Target sequence, a NrdH-redoxin from Hahellaceae: MKKLCFIVLAIVAYQHWDTVQELLRPPPAMAADPGEVILFATSWCGYCAQTRSLLEREGIDYLEYDIETSAEGLEKFKALGGRGVPVLQVDNSVVYGYSERKMKALLFQ

Starting binder, an antibody Fv with its VH and VL chains: VH: EVQLVESGGGLVQPGGSLRLSCAASGYTFSDYFIHWVRQAPGKGLEWVGMIYIFDGYTRFNPNFKDRFTISADTSKNTAYLQMNSLRAEDTAVYYCATSKTYTRALDYWGQGTLVTVSS VL: DIQMTQSPSSLSASVGDRVTITCKSSQSIYSFVYGKDALAWYQQKPGKAPKLLIYWASNLQSGVPSRFSGSGSGTDFTLTISSLQPEDFATYYCQQGLKLPATFGQGTKVEIK

Folding the sequences together gives this model.
Amino acid sequence: MKKLCFIVLAIVAYQHWDTVQELLRPPPAMAADPGEVILFATSWCGYCAQTRSLLEREGIDYLEYDIETSAEGLEKFKALGGRGVPVLQVDNSVVYGYSERKMKALLFQ
Amino acid sequence: EVQLVESGGGLVQPGGSLRLSCAASGYTFSDYFIHWVRQAPGKGLEWVGMIYIFDGYTRFNPNFKDRFTISADTSKNTAYLQMNSLRAEDTAVYYCATSKTYTRALDYWGQGTLVTVSS
Amino acid sequence: DIQMTQSPSSLSASVGDRVTITCKSSQSIYSFVYGKDALAWYQQKPGKAPKLLIYWASNLQSGVPSRFSGSGSGTDFTLTISSLQPEDFATYYCQQGLKLPATFGQGTKVEIK
């Protein structure tokens, strides 16, 4: 009885392998929650480049404000208490400056 | 002092490919951008793109993104410009240059390498 | 893209002359973060790479003679050579660094009269 149940479950998992893989894949931090990941940056910033690399490598969708060219971006940046770039907002939480550890902690809670 | 040496230029037929190298020496600790800038004979300067050496993140002038790629080998302190589907109008001296994040300017330049695209 | 337009395209001058080159951007190149205009000036001699003279519109690069100065703001910028020397006969370029792609003026050739 138990051996037959395992065989049937294995056959069903094989037949639906794409679905099983999708269920096991961790959700991206941003794709389920629009506007949840926002990067405040500038074009020539090394730590901003590292942040973009992290987000893109992990497949995270994000909105970016260039605070040197966007008045709206600068206003939001100041409202978050931003003083230097990068600033990464994830939901209601903010990472000031580059920290892969802190950024990943928020992105993959 | 940072020094930059371009290499890999030469004569190539239209439709051909060429890979340029930019070897940085001196004080580069992967926290610089390397830029590629070209200059056609008797013409002005055109920005091609840049790479952040630390992690290989790139930005391109949209005019080149489908034909050119920029990469780096951090262990060799070297950036590369891969040029494909070359046209006669790509004939130029190709410079590499460095920038720091603050200055918004290209502070050290190599001497350039000539690329000639001709039948 | 931000267009950079230099004036004049060329000029003739004598040693000791005051030389003024202008550069105009198609839109503001002011950085809200740094409170400065992202403008650089370069000197290029024939067969040589460009050399940085000025960044942030008015900051003199280390090792550049004090006869070179930059001024202007917003969209209108000026490179001034207060007393032209024989080694200053070259082509000069402005460049904006606010928005990618970085863009250059077409150049101003300074020739001996």
């Amino acid at each position: 009885m138990k051996k037959l149940c395992f065989i049937v479950l294995a056959i069903v998992a094989y037949q639906h392998w794409d679905t099983v893989q999708e269920l096991l894949r961790p959700p991206p931090a941003m794709a389920a929650d629009p506007g949840e990941v926002i990067l405040f940056a500038t074009s020539w910033c090394g730590y901003c480049a590292q942040t973009r690399s992290l987000l893109e490598r992990e497949g995270i969708d994000y909105l970016e404000y260039d605070i040197e060219t966007s008045a709206e971006g600068l206003e939001k940046f100041k409202a978050l208490g931003g003083r230097g770039v990068p600033v990464l907002q994830v939901d209601n939480s903010v990472v000031y400056g580059y920290s892969e550890r802190k950024m990943k902690a928020l992105l993959f809670q | 002092e940072v020094q930059l040496v371009e290499s890999g230029g030469g004569l190539v037929q239209p439709g051909g490919s060429l890979r340029l190298s930019c070897a940085a020496s001196g004080y580069t600790f992967s926290d610089y951008f390397i830029h590629w800038v070209r200059q056609a004979p008797g013409k002005g300067l055109e920005w091609v793109g840049m790479i952040y050496i630390f992690d290989g993140y790139t930005r391109f002038n949209p005019n080149f993104k489908d034909r050119f790629t920029i990469s780096a080998d951090t262990s060799k302190n070297t950036a590369y410009l891969q040029m494909n589907s070359l046209r006669a109008e790509d004939t130029a001296v190709y410079y590499c240059a460095t920038s720091k994040t603050y200055t918004r300017a290209l502070d050290y330049w190599g001497q350039g390498t000539l690329v000639t695209v001709s039948s | 893209d931000i267009q950079m337009t230099q004036s004049p395209s060329s000029l003739s001058a004598s040693v000791g002359d005051r030389v003024t080159i202008t550069c105009k951007s198609s839109q503001s190149i002011y950085s809200f973060v740094y409170g400065k205009d992202a403008l650089a000036w370069y000197q290029q001699k024939p067969g040589k790479a460009p050399k940085l003279l000025i960044y942030w519109a008015s900051n003199l690069q280390s090792g550049v003679p004090s006869r070179f100065s930059g001024s202007g703001s917003g969209t209108d910028f000026t490179l001034t050579i207060s007393s032209l020397q024989p080694e200053d006969f070259a082509t000069y370029y402005c460049q904006q660094g606010l928005k990618l792609p970085a863009t250059f003026g077409q150049g101003t050739k300074v020739e001996i009269k």

The target was a small redoxin, and the site centered on W44 and C45, at the start of its WCGYC redox motif. Around them lay a helical face (G46, A49, Q50, R52, S53, E56), an acidic loop (I67, E68, T69, S70) and, beyond it, a greasy patch (A71, L74, F77). Binder residues carry the prefix H: or L:, and residues without a prefix belong to the target. Numbering runs sequentially along each chain, so it does not follow an antibody scheme.

In the starting model, the heavy chain covered W44 and the helix. H:F33 in CDR-H1 lay against W44, C45 and G46. In CDR-H2, H:Y52, H:F54 and H:Y57 covered the helix while H:D55 hydrogen-bonded to S53. H:R104 in CDR-H3 stacked against W44 and formed a salt bridge with E68. The light chain reached E68 and its neighbors through L:S31, L:F32 and L:V33 in CDR-L1 and L:L98 in CDR-L3. Structures and binding effects alike were computed from models, and nothing here had been tested in the laboratory.

### Mutant 1: L:Y34->D

This substitution in CDR-L1 scored level with the current lead, which stayed the starting design. L:Y34 had made only faint contact with E68. The aspartate put a negative charge near that same acidic residue, an unfavorable pairing in principle. The tyrosine had contributed little there, which may be why the exchange cost nothing noticeable.

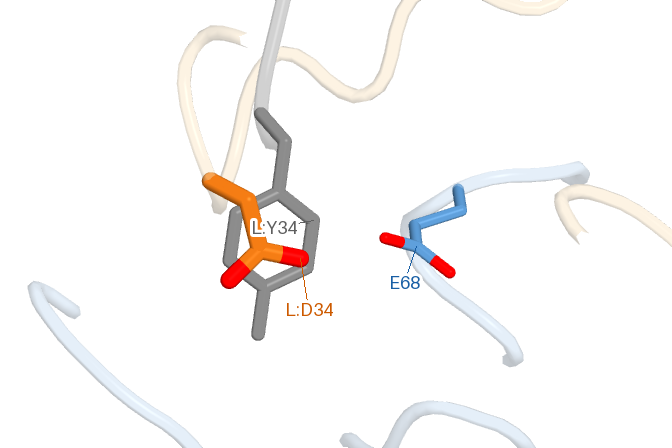
Close-up of L:Y34->D beside the target's E68, with the old side chain in gray, the new one in orange and target residues in blue. Dashes in these pictures mark polar contacts in a single prediction; only those that persist from model to model count as bonds in the text.

### Mutant 2: L:F32->S

Replacing this CDR-L1 phenylalanine with serine also left the predicted binding about the same, so the lead did not change. L:F32 had rested against L74. The serine side chain gave up that greasy contact and hydrogen-bonded to the backbone of I67 instead, while H:T101 gained a hydrogen bond to the backbone of G46. The new polar contacts plausibly offset the lost hydrophobic one.

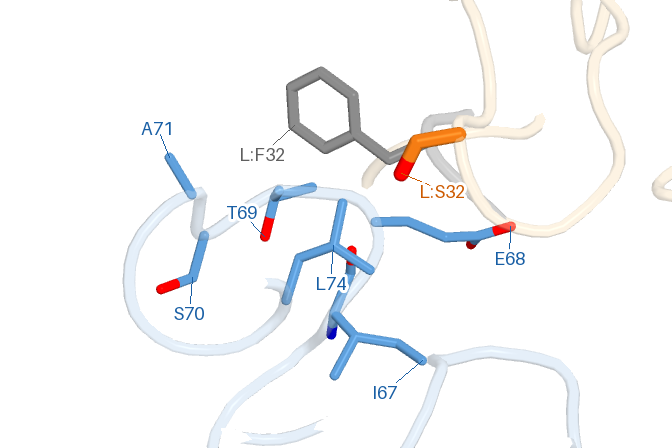
Close-up of L:F32->S near the target's I67, E68, T69, S70, A71 and L74.

### Mutant 3: H:F54->Y, H:D55->I, H:R104->A, L:F32->K

Together, these four substitutions were predicted to bind far worse than the current lead, and none was kept. In the lead, H:F54 touched Q50, H:D55 hydrogen-bonded to S53, H:R104 held both W44 and E68, and L:F32 met L74. The model of the mutant was too uncertain to show what replaced those contacts. Losing the arginine's charge opposite E68 may have hurt, but with four changes made at once, the blame could not be assigned.

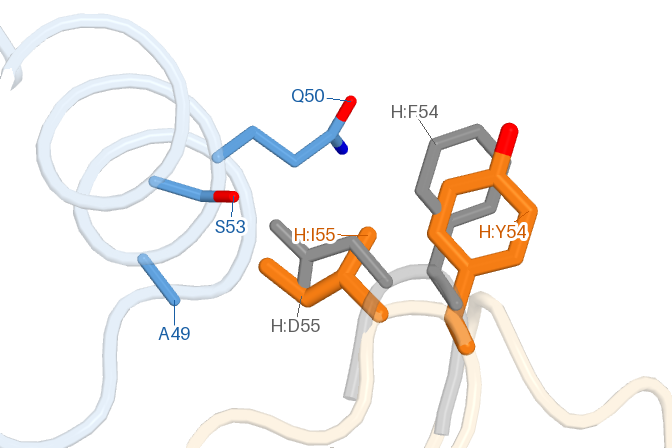
Close-up of H:F54->Y and H:D55->I near the target's A49, Q50 and S53.

### Mutant 4: L:V33->F

With this single CDR-L1 substitution, the mutant was predicted to bind far better and became the current lead. L:V33 had lain against I67 and E68. The phenylalanine kept both and extended to F77. Its neighbor L:F32 moved from L74 to S70 and A71, and its backbone paired with that of E68. The likely reason is that a larger aromatic side chain buried more greasy surface than valine could.

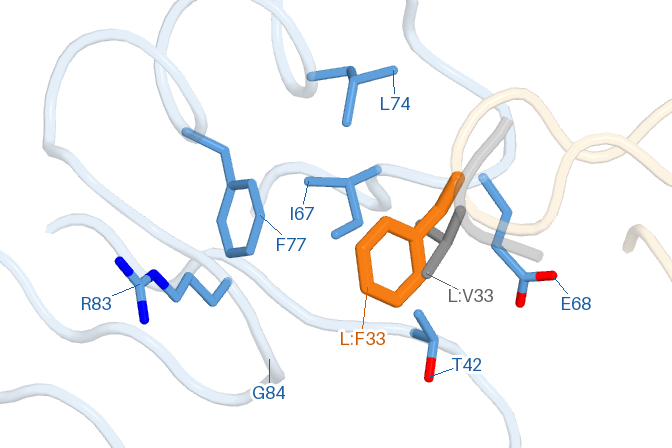
Close-up of L:V33->F near the target's T42, I67, E68, L74, F77, R83 and G84.

### Mutant 5: L:L98->F

The CDR-L3 exchange of leucine for phenylalanine was far inferior by the score, so L:L98 stayed. Both side chains sat against E68 and T69, and the one recorded loss was the packing of L:F32 against E68. The bulkier ring may have crowded its neighbor, though the contacts alone did not account for so large a drop.

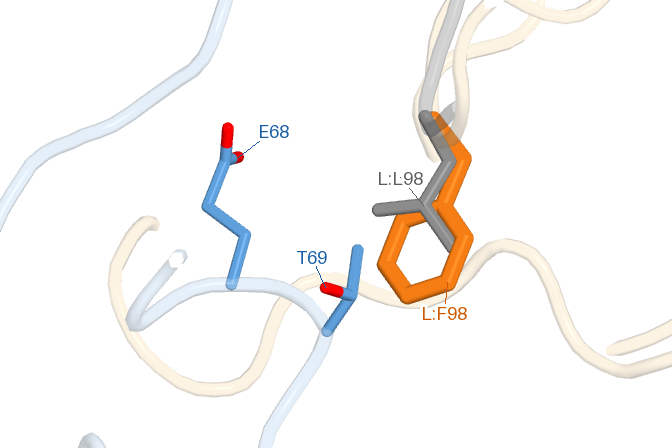
Close-up of L:L98->F near the target's E68 and T69.

### Mutant 6: H:Y57->R

Arginine at this CDR-H2 position was expected to make a far weaker binder, and the tyrosine was retained. H:Y57 had covered A49 and R52. H:R57 touched A49 and Q50 and hydrogen-bonded to S53, but it also came close to the target's own R57, a like charge. H:F54 lost Q50, and H:D55 lost its hydrogen bond to S53. Adding positive charge beside a patch that already held R52 and R57 probably worked against binding.

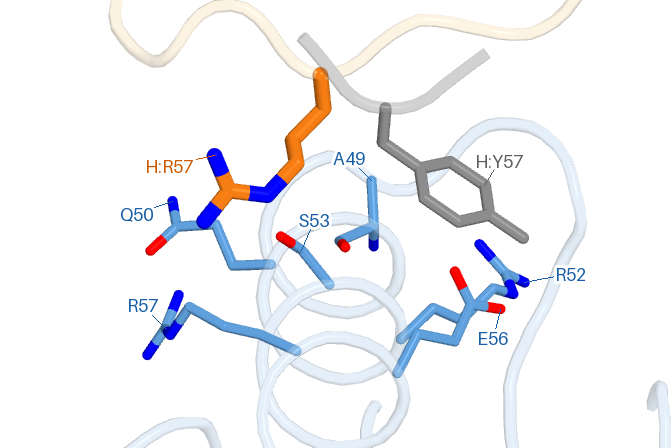
Close-up of H:Y57->R near the target's A49, Q50, R52, S53, E56 and R57.

### Mutant 7: H:F33->I, H:F54->K, L:S31->D, L:Y34->N

This set of four scored far below the current lead, and nothing was carried forward. Before the change, H:F33 covered W44, C45 and G46, H:F54 met Q50, and both L:S31 and L:Y34 contacted E68. No trustworthy model of the new contacts was available. Two aromatic rings had been removed and an acid placed near E68, any of which could have contributed, but the set did not separate them.

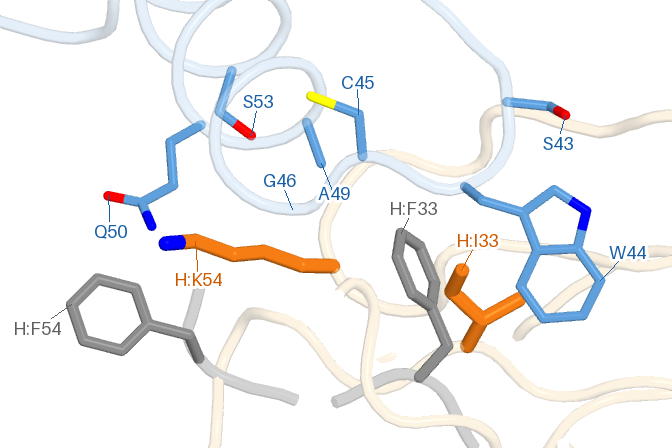
Close-up of H:F33->I and H:F54->K near the target's S43, W44, C45, G46, A49, Q50 and S53.

### Mutant 8: H:R104->Y

Tyrosine in place of this CDR-H3 arginine was predicted to bind worse, and the arginine stayed. H:R104 had combined contact with W44 and a salt bridge to E68. H:Y104 still lay against W44 and hydrogen-bonded to E68, but it could not supply the positive charge. On the light chain, L:S31 and L:F32 both loosened their hold on E68. A neutral hydrogen bond was probably a poorer match for this acid than a charged partner.

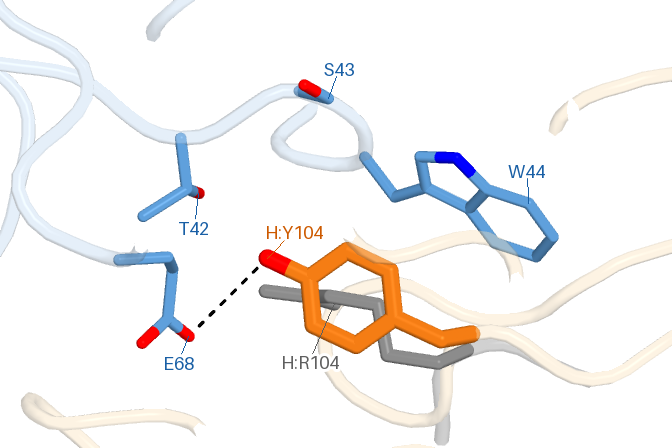
Close-up of H:R104->Y near the target's T42, S43, W44 and E68.

### Mutant 9: H:F33->Y

Adding a hydroxyl group to this CDR-H1 ring gave a mutant that scored below the current lead, so the phenylalanine was kept. H:F33 had spread over W44, C45 and G46. The tyrosine kept W44 and hydrogen-bonded to the backbone of C45, but its packing on C45 and G46 was gone. H:Y57 gained contacts with E56, which evidently did not compensate. The polar group may have suited this greasy pocket less well.

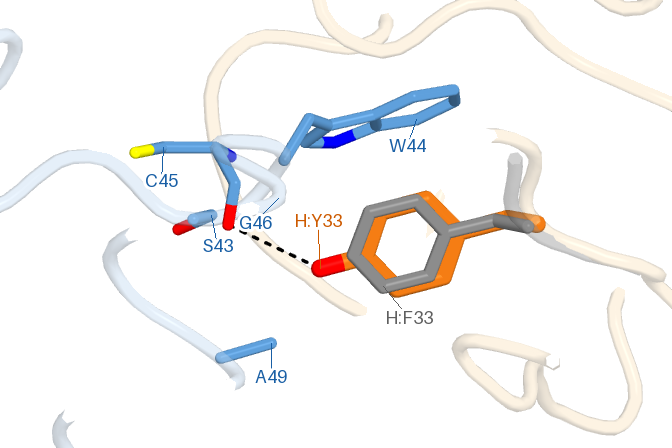
Close-up of H:F33->Y near the target's S43, W44, C45, G46 and A49.

### Mutant 10: H:F33->Y, H:Y57->R, H:T101->D, L:F33->V

The combination, which included a return to valine at L:33, was expected to be a far weaker binder, and the lead was unchanged. The binder shifted on the target. H:Y33, H:R57 and H:D101 were left with only marginal contacts, and L:V33 no longer reached F77. H:Y52, H:F54 and H:D55 also lost contacts with the helix. The first two substitutions and the return to valine each matched a change or state that had scored lower on its own, while the effect of H:T101->D remained unknown.

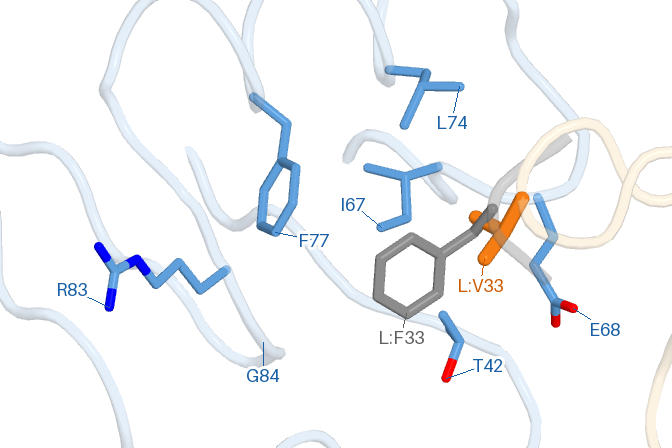
Close-up of L:F33->V near the target's T42, I67, E68, L74, F77, R83 and G84.

### Mutant 11: H:Y57->K

Lysine here was far inferior by the score, and H:Y57 remained. It exchanged the tyrosine's contacts with A49 and R52 for a salt bridge with E56, and H:D55 lost its packing on Q50. One new charge pair apparently did not repay the loss of the ring's broad contact, in keeping with the arginine result at this position.

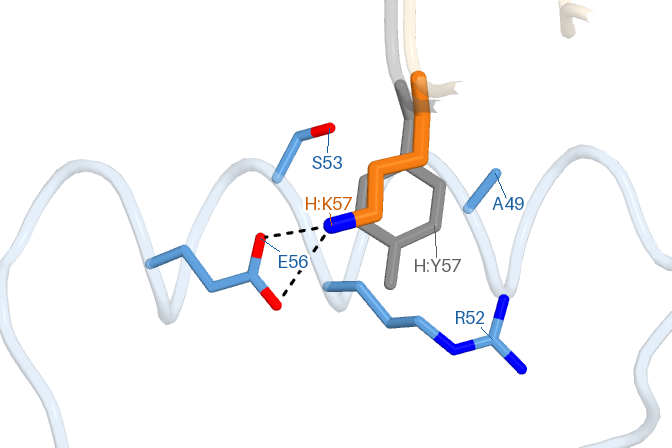
Close-up of H:Y57->K near the target's A49, R52, S53 and E56.

### Mutant 12: H:F33->L

Leucine at this CDR-H1 position was predicted to bind worse than the current lead, so the substitution was dropped. It stayed hydrophobic but touched only W44, giving up C45 and G46. H:Y52 gained a hydrogen bond to Q50. The smaller, non-aromatic side chain probably covered too little of the surface that phenylalanine filled.

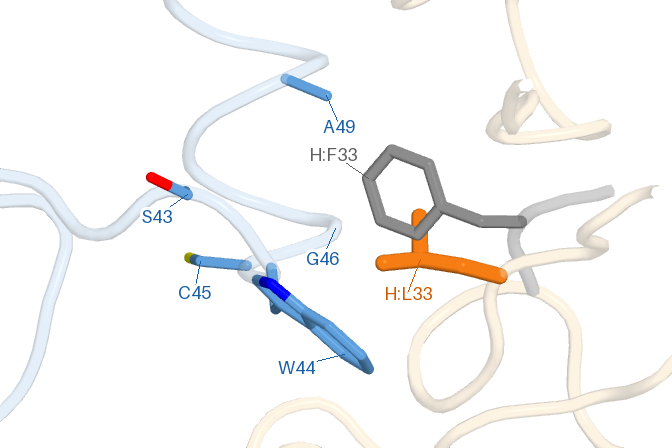
Close-up of H:F33->L near the target's S43, W44, C45, G46 and A49.

### Mutant 13: L:F32->L

This CDR-L1 substitution gave a mutant superior by the score, which became the current lead, now carrying L:L32 and L:F33. The backbone pairing with E68 survived, as did packing on E68, T69 and A71. Only the contact with S70 disappeared. The contacts did not explain the gain, though they showed that the aromatic ring was not needed to hold this loop.

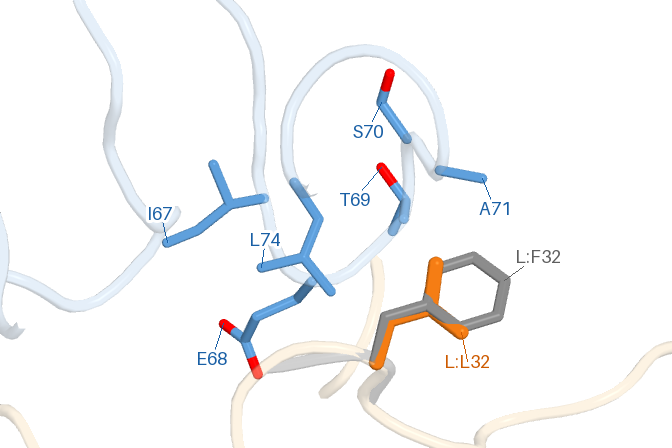
Close-up of L:F32->L near the target's I67, E68, T69, S70, A71 and L74.

### Mutant 14: H:D31->G, H:Y52->F, L:Y34->L, L:K99->R

As a group, these substitutions were predicted to bind far worse, and all four were discarded. H:F52 kept the tyrosine's contacts with G46, A49 and Q50, and L:R99 still lay against T69. H:D31 had made only slight contact with G46, and the glycine made none that lasted. L:L34 held E68 more loosely than the tyrosine had, and H:T101 lost its hydrogen bond to the backbone of G46. These modest changes did not explain so large a drop, nor did they single out a cause.

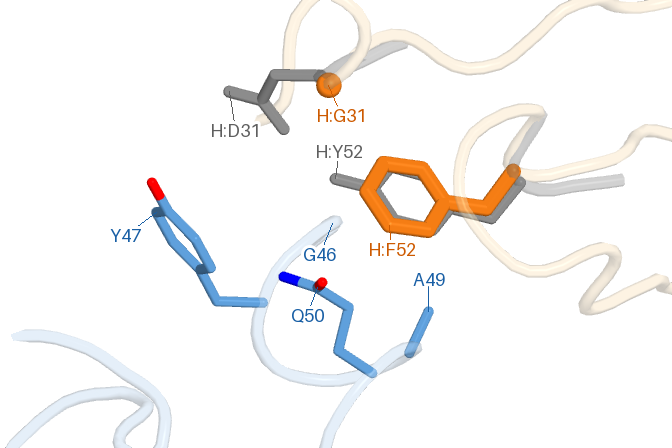
Close-up of H:D31->G and H:Y52->F near the target's G46, Y47, A49 and Q50.

### Mutant 15: H:D55->G, H:Y57->H, H:K100->F, L:G97->S

This four-part mutant was expected to be a stronger binder than the current lead, and all its substitutions were carried forward. H:G55 hydrogen-bonded to S53 through its backbone, replacing the aspartate's side-chain bond. H:H57 kept A49 and R52, added S53 and hydrogen-bonded to E56. L:S97 lay against W44, where the glycine's backbone had hydrogen-bonded. H:F100 made no lasting contact, H:R104 gained a hydrogen bond to S43, and H:T101 lost its contacts with C45 and G46. Histidine's aromatic ring and polarity may have suited the mixed surface around R52 and E56, but the gain belonged to the group.

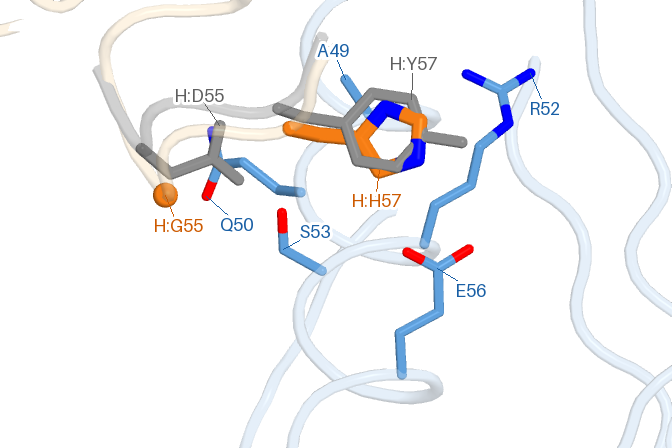
Close-up of H:D55->G and H:Y57->H near the target's A49, Q50, R52, S53 and E56.

### The final lead

Mutant 15 was the best design overall, predicted to bind far better than the start. It carried L:V33->F, L:F32->L, H:D55->G, H:Y57->H, H:K100->F and L:G97->S.

Final design, VH and VL: VH: EVQLVESGGGLVQPGGSLRLSCAASGYTFSDYFIHWVRQAPGKGLEWVGMIYIFGGHTRFNPNFKDRFTISADTSKNTAYLQMNSLRAEDTAVYYCATSFTYTRALDYWGQGTLVTVSS VL: DIQMTQSPSSLSASVGDRVTITCKSSQSIYSLFYGKDALAWYQQKPGKAPKLLIYWASNLQSGVPSRFSGSGSGTDFTLTISSLQPEDFATYYCQQSLKLPATFGQGTKVEIK

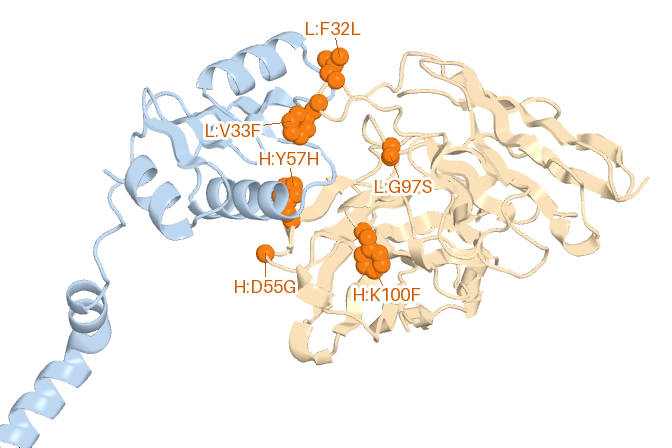
The whole final complex, with the target in pale blue, the binder in pale orange and the side chains that differ from the start as orange spheres.

### What this target wanted from a binder

The predictions favored a phenylalanine at H:33, set against W44, C45 and G46. Tyrosine and leucine each scored lower alone, so both the ring and its greasy character seemed to matter. At H:104 they favored arginine, which could lie along W44 while pairing its charge with E68. Tyrosine there was a weaker substitute.

On the light chain, the clearest gain came from a large aromatic side chain at L:33, reaching from I67 and E68 to F77. L:32 was more tolerant: serine matched phenylalanine in the starting design, and leucine later surpassed it. At L:98, leucine was favored over the bulkier phenylalanine.

At H:57, the predictions warned against arginine and lysine, even where lysine paired with E56. Tyrosine served well, and histidine appeared in the best design, although its own share was not isolated. The same doubt covered glycine at H:55, phenylalanine at H:100 and serine at L:97. Changes at H:52 and H:54 were tried only within groups that scored far lower, so keeping their aromatic residues against the helix was the cautious choice, not a proven need. Acids near E68 were also a doubtful choice on charge grounds, though L:Y34->D alone had made no clear difference.